Designing a minibinder for a YdhG-like protein

A phenylalanine sits on a helix of our target, a bacterial YdhG-like domain-containing protein, offering its aromatic ring to a 90-residue minibinder. Every structure and binding outcome here comes from computation, and none has been measured in the lab.

Target: MTPFTSKDVAAKFDTYPLQVRRKMLALRELVFRTARQTPGVGEIQETLKWGEPAYVTPNKAGSTVRMDWKAKAPGRYAMYFHCQTDLVETFRRLFPADFRFEGNRALVFDLEQELKSDALAFCIAASLTYHLQKRQAAPGGQGSVRPA

Starting binder: MIKKELREELKKKGLNPKYFIGMLPPQYKKLKKKIYDALLKAMIKYVKENLTKKEFKKELEKVAKKFGIKVKFPVLSQAGNFVFQVFPKN

The two are predicted to dock like this:
Amino acid sequence: MTPFTSKDVAAKFDTYPLQVRRKMLALRELVFRTARQTPGVGEIQETLKWGEPAYVTPNKAGSTVRMDWKAKAPGRYAMYFHCQTDLVETFRRLFPADFRFEGNRALVFDLEQELKSDALAFCIAASLTYHLQKRQAAPGGQGSVRPA
Amino acid sequence: MIKKELREELKKKGLNPKYFIGMLPPQYKKLKKKIYDALLKAMIKYVKENLTKKEFKKELEKVAKKFGIKVKFPVLSQAGNFVFQVFPKN
């Protein structure tokens, strides 16, 4: 398990019911693993944004990823992406049946279903390199590049 | 180029190749088409020769080694999108 460096984030994770906490920790570990496996991401800063665990790239390579569970929807938890990006729109085109989507900002998961970890790792990597990819894109761009 | 052959073989399997180039340094920009062609050739071999996942993974590793890149095993979406994700090695 990746150690917590923020007491506030550790305390937030302690507020989740036990089954939920297990799922949220798995989601958290997928973020850190994806970051380690994705060139250019560098250090991940873990913090709270609006009371939600948030994963920031201090080198500004990417867009912030957030996650949370809300008691008013107890059977579901979610990962959030910045709504001003084209990320969720892109994920909806690539993985239209793999996730539940809410608005332009959320991938939503059922507590009782196994995560689509490979597809989700793709989405996390895209967010954590979002600005770096946009800066390096030639005409034709990444994510929407046609087959050769 | 392998354009027509690839499309015919992929259509037989209902596959729609998609590429996500995560991050290639600017010096690799001209290699982008060569990398994609190599990945498409590996995919054609997979389809035409009915390779196992293990054998296909070995073909992808050959491409990764040849170009000094990281190629994740492609994600097959439930809608039939076959999505590659490519990064440079560290």

That ring is target Phe122, initially touched by binder Val83 and Gln85. Each trial makes mutations in the parent sequence, meaning the best binder so far.

What does p.Ile21Val/p.Gly22Val/p.Met23Phe/p.Gln78Glu do?

Prediction: Computed binding goes down sharply. Binder Gln78 lay against target Ala97 and Asp98, while the other three positions made little contact. The variant cannot be placed reliably, so the cause stays open.

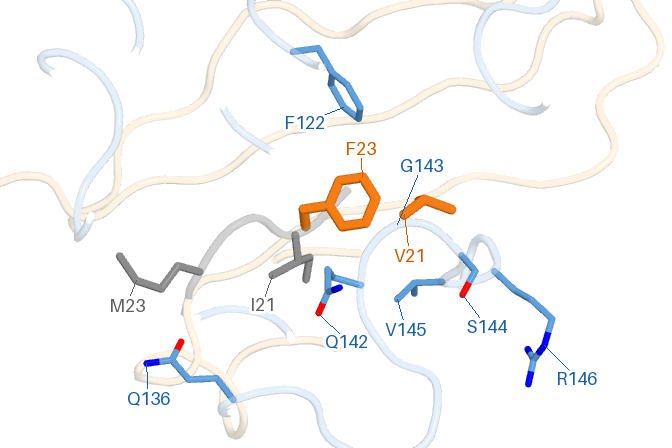
Binder p.Met23Phe/p.Ile21Val overlaid on the parent's pose near target Phe122 and Gln136, with old side chains gray, new ones orange and target residues blue. In every panel, a dashed line is a polar contact in that particular model; the text counts only contacts that most of the models share.

How does p.Phe20Ile/p.Leu40Glu/p.Gln85Ile/p.Phe87Ser fare?

Prediction: It ranks far lower, with no dependable pose. Binder Gln85 hydrogen-bonded to the backbone of target Phe122, and binder Phe87 covered target Thr38 and Pro39. Isoleucine's side chain cannot make that bond and serine has no ring, so either loss may contribute.

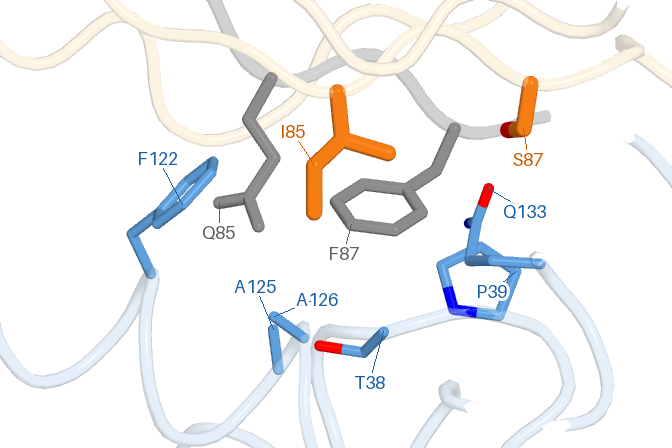
Binder p.Gln85Ile/p.Phe87Ser with target Thr38, Pro39 and Phe122.

What about p.Ile21Leu/p.Leu24Tyr/p.Asp37Glu?

Prediction: Affinity is expected to fall steeply, and no convincing complex emerges. None of the original residues touched the target consistently, so contacts do not explain this.

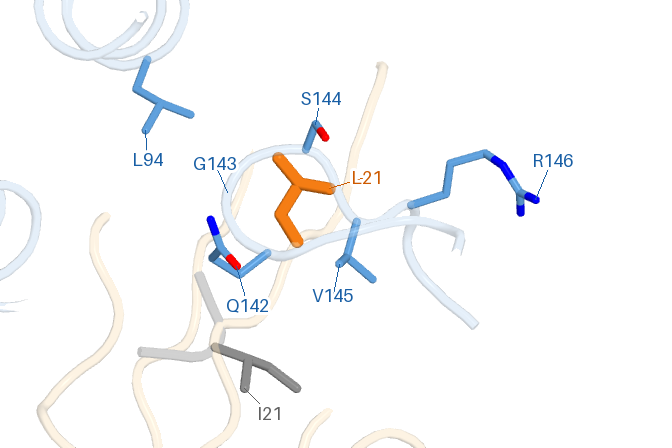
Binder p.Ile21Leu overlaid on the parent's pose near target Leu94 and Val145.

What follows from p.Gly22Val/p.Gln78Lys/p.Phe82Val/p.Val83Ala?

Prediction: It ranks higher and becomes the parent sequence. Binder Lys78 keeps the contacts with target Ala97 and Asp98, including a backbone hydrogen bond, and its positive charge may suit the aspartate. The smaller binder Ala83 retains target Phe122 but lets go of Leu94 and Phe95. The binder shifts, bringing its Pro26 against target Gln136. No single mutation can take the credit.

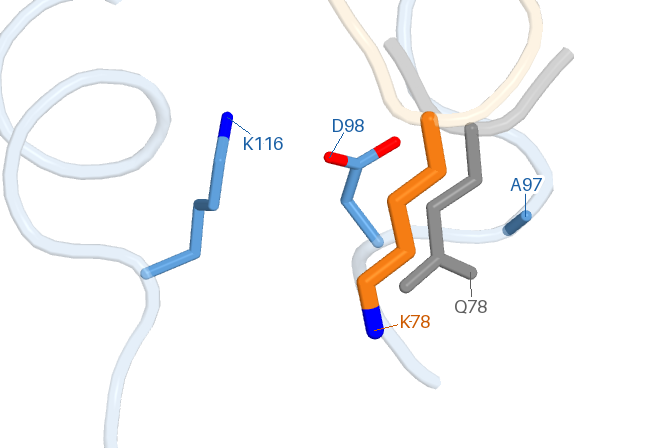
Binder p.Gln78Lys with target Ala97, Asp98 and Lys116.

Where does p.Met23Asn/p.Pro25Ala/p.Ser77Lys/p.Ala79Ile land?

Prediction: Computed binding goes far down, leaving the pose uncertain. In the parent, binder Met23 rests on target Phe122 and Ala126, and binder Ser77 hydrogen-bonds to the backbone of target Leu94. Polar asparagine may suit the greasy patch poorly, and lysine may be too long to replace serine.

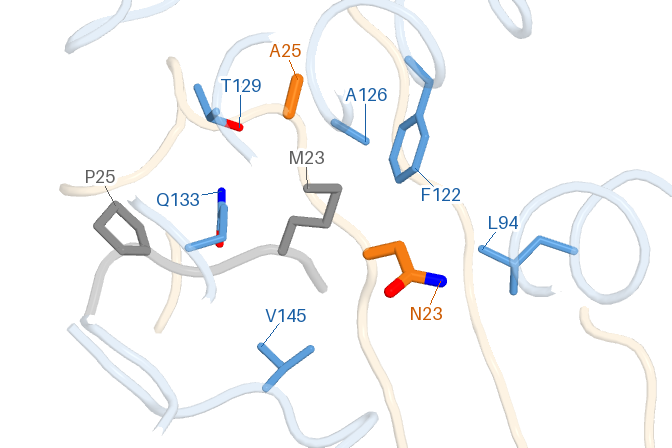
Binder p.Met23Asn/p.Pro25Ala with target Phe122, Ala126 and Gln133.

What does p.Val75Leu do alone?

Prediction: The variant is predicted to bind much more weakly. Leucine touches the same target residues as valine, Phe95, Asp118, Ala119 and Phe122, but the pose moves. This suggests a snug site where shape matters as well as hydrophobicity.

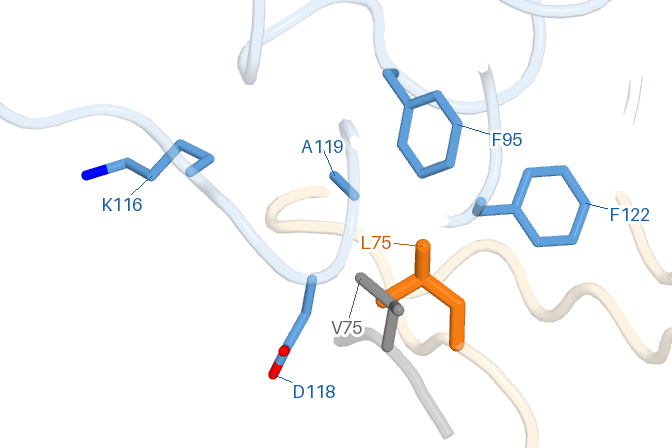
Binder p.Val75Leu with target Phe95, Asp118, Ala119 and Phe122.

And p.Tyr36Glu?

Prediction: Computed binding goes up, and Glu36 joins the parent sequence. Neither residue at this position in the binder's second helix makes lasting target contact. The pose adjusts and binder Pro26 gains target Ala137, so the benefit is probably indirect.

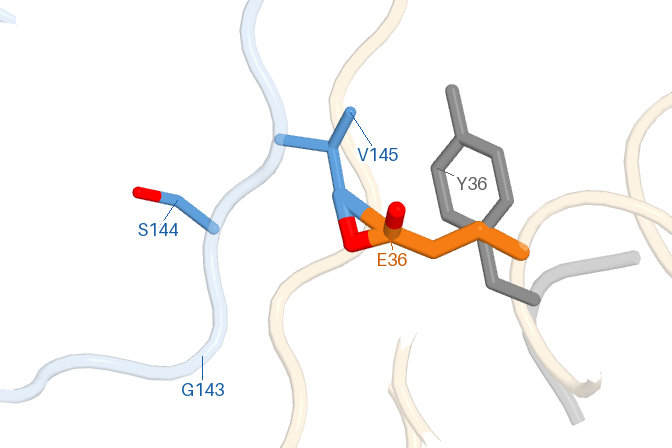
Binder p.Tyr36Glu with target Gly143, Ser144 and Val145.

How does p.Tyr19His compare?

Prediction: It ranks about level and is not kept. Both rings lie against target Arg93, with histidine trading target Pro147 for Val145. The smaller ring seems an adequate substitute.

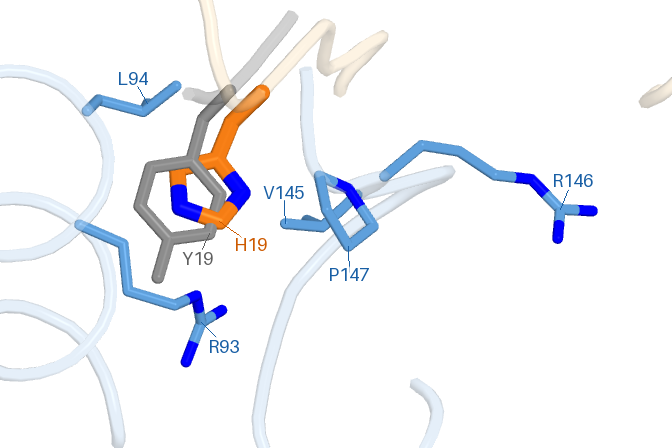
Binder p.Tyr19His with target Arg93, Val145 and Pro147.

What comes of p.Pro25Asp/p.Gln27Asn/p.Val75Phe?

Prediction: The predicted effect is strongly negative, with no trustworthy pose. Binder Pro25 and Gln27 only grazed the target, whereas Val75 nestled against target Phe95 and Phe122. Crowding there would fit the leucine result, though this trial does not isolate it.

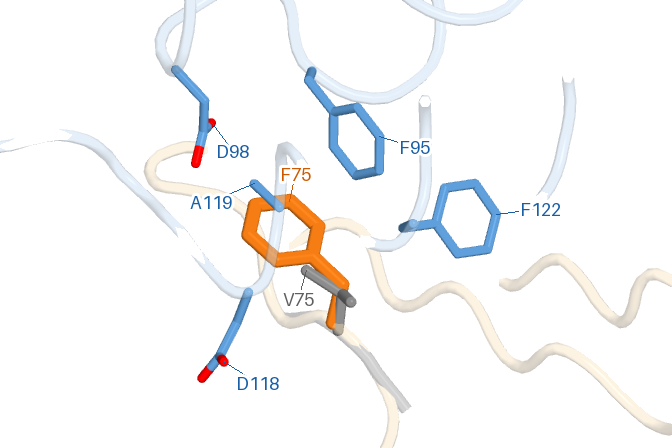
Binder p.Val75Phe with target Phe95, Ala119 and Phe122.

What is the effect of p.Phe84Asp?

Prediction: Modelled affinity falls sharply, and the binder finds no clear placement. Its Phe84 only brushed target Phe122, so lost contact explains little. A charge in place of a hydrophobic ring may instead unsettle the binder's own fold.

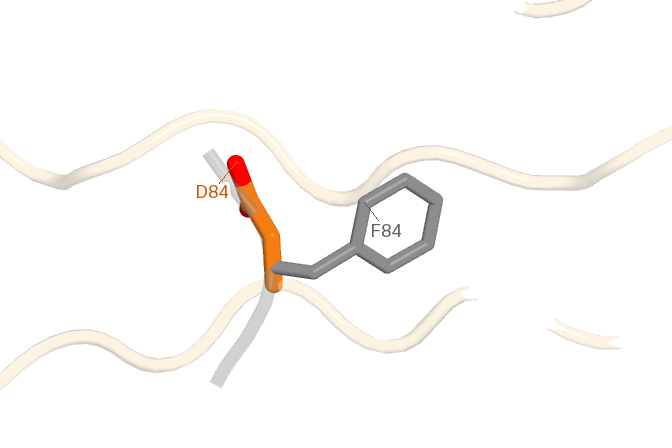
Binder p.Phe84Asp, with no target residue near enough to draw.

How about p.Glu61Lys/p.Lys72Ile/p.Lys78Glu/p.Phe87Tyr?

Prediction: Computed binding is essentially unchanged, and the parent sequence stays. Binder Tyr87 keeps the ring's packing and adds a hydrogen bond to target Thr129, while binder Ile72 replaces a hydrogen bond to target Thr38 with packing. Binder Glu78 forms a salt bridge with target Lys116 but sits near the like charge of target Asp98. Gains and losses may cancel.

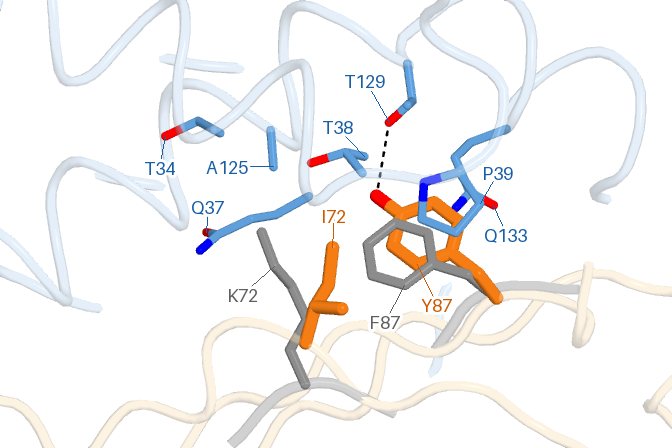
Binder p.Phe87Tyr/p.Lys72Ile with target Thr38, Pro39 and Thr129.

What happens with p.Lys3Gln/p.Lys18Glu/p.Leu76Arg/p.Gln85Arg?

Prediction: The design ranks much lower and cannot be positioned with confidence. Of the four binder residues, only Gln85 made substantial contact, with target Phe122. The longer, charged arginine may not reproduce its hydrogen bond, although the other mutations could also matter.

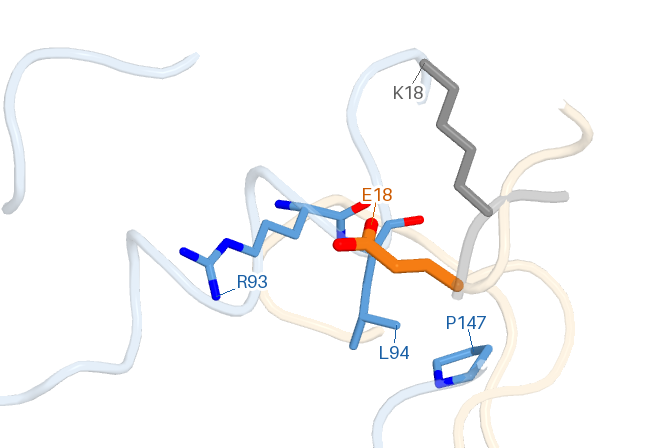
Binder p.Lys18Glu overlaid on the parent's pose near target Arg93, Leu94 and Pro147.

Where does p.Tyr19Asp/p.Ile21Val/p.Ser77Thr/p.Phe87Ser stand?

Prediction: Much weaker binding is expected, and the pose is unresolved. All four positions touched the target: binder Tyr19 at target Arg93, binder Ile21 and Ser77 at target Leu94, and binder Phe87 at target Thr38 and Pro39. Removing two aromatic rings plausibly costs too much packing.

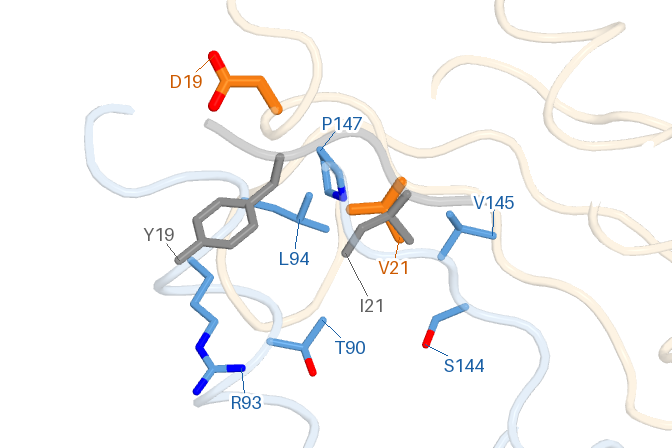
Binder p.Tyr19Asp/p.Ile21Val overlaid on the parent's pose near target Arg93 and Leu94.

What does p.Lys18Asn/p.Tyr19Phe/p.Phe87Glu bring?

Prediction: It ranks lower. Binder Phe19 still meets target Arg93, but binder Glu87 holds only target Pro39, losing Thr38. The pose shifts and binder Gln85 leaves target Phe122. Glutamate may be a poor replacement for the ring's broad, nonpolar face.

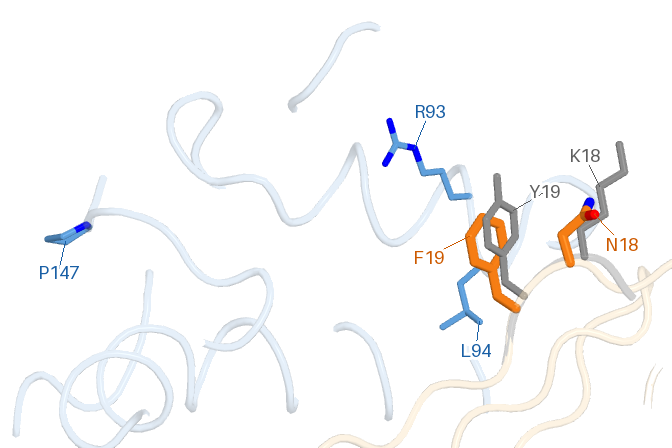
Binder p.Tyr19Phe/p.Lys18Asn with target Arg93, Leu94 and Pro147.

What about p.Gln27Asp by itself?

Prediction: Computed binding goes down. Both side chains merely skim target Gln136 from a binder loop. The pose changes, but the contacts offer no clear reason for the drop.

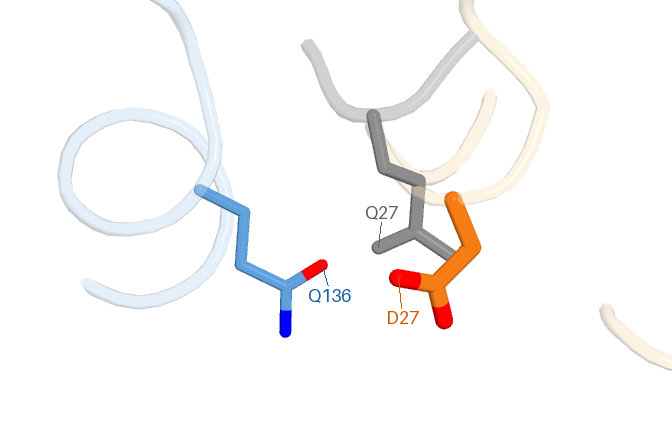
Binder p.Gln27Asp with target Gln136.

How does p.Ile21Thr/p.Pro26Glu/p.Phe84Ile do?

Prediction: It is predicted to bind more tightly and becomes the parent sequence. Binder Thr21 keeps target Leu94, while binder Glu26 touches target Gln133, Gln136 and Ala137 more lightly than proline did. Binder Ile84, unlike the earlier aspartate, remains hydrophobic. Elsewhere, binder Lys70 gains target Pro39 and binder Phe87 gains target Thr129. That added packing may help, but the three mutations cannot be separated.

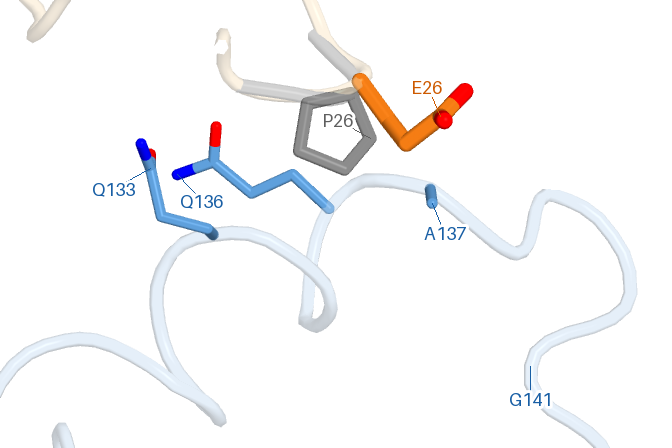
Binder p.Pro26Glu with target Gln133, Gln136 and Ala137.

What does p.Tyr19Leu do?

Prediction: The predicted effect is neutral, so tyrosine stays. Leucine only brushes target Arg93 and Leu94, where tyrosine lay against Arg93. Close aromatic packing here appears dispensable.

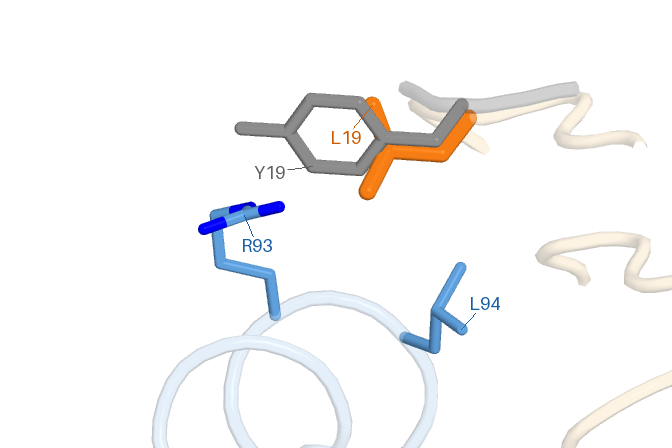
Binder p.Tyr19Leu with target Arg93 and Leu94.

The best design overall carries p.Ile21Thr/p.Gly22Val/p.Pro26Glu/p.Tyr36Glu/p.Gln78Lys/p.Phe82Val/p.Val83Ala/p.Phe84Ile. It ranks far higher than the start, and its interface is predicted with confidence.

Final binder: MIKKELREELKKKGLNPKYFTVMLPEQYKKLKKKIEDALLKAMIKYVKENLTKKEFKKELEKVAKKFGIKVKFPVLSKAGNVAIQVFPKN

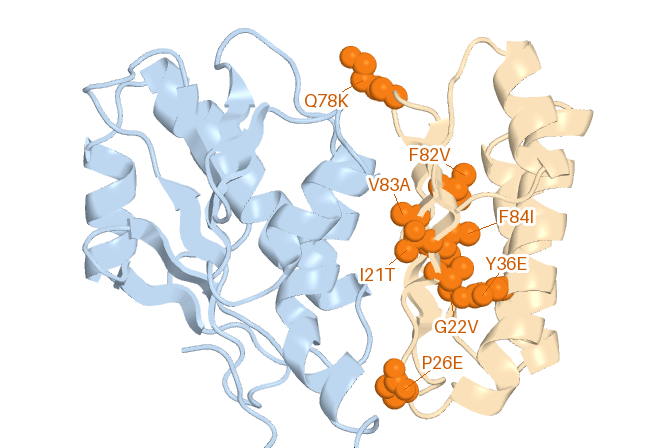
The final complex, with the target pale blue, the binder pale orange and side chains that differ from the start as orange spheres.

For this target, the predictions favor hydrophobic cover around its Phe122 and Phe95, supplied by binder Met23, Phe73, Val75 and Ala83. Position 75 does best with compact valine, since even leucine is costly. Polar side chains complete the fit: binder Ser77 and Asn81 hydrogen-bond to the target backbone around Leu94, and binder Gln85 does so at target Phe122.

They also favor an aromatic ring at binder position 87, over target Thr38, Pro39 and Thr129, although that evidence comes from combined mutations. Binder position 78 keeps its backbone hydrogen bond to target Asp98 with glutamine, lysine or, in one variant, glutamate, and position 19 accepts histidine or leucine. The changes to avoid in the binder are extra bulk at 75, aspartate at 27 or 84, and probably the loss of Ser77, Gln85 or the ring at 87.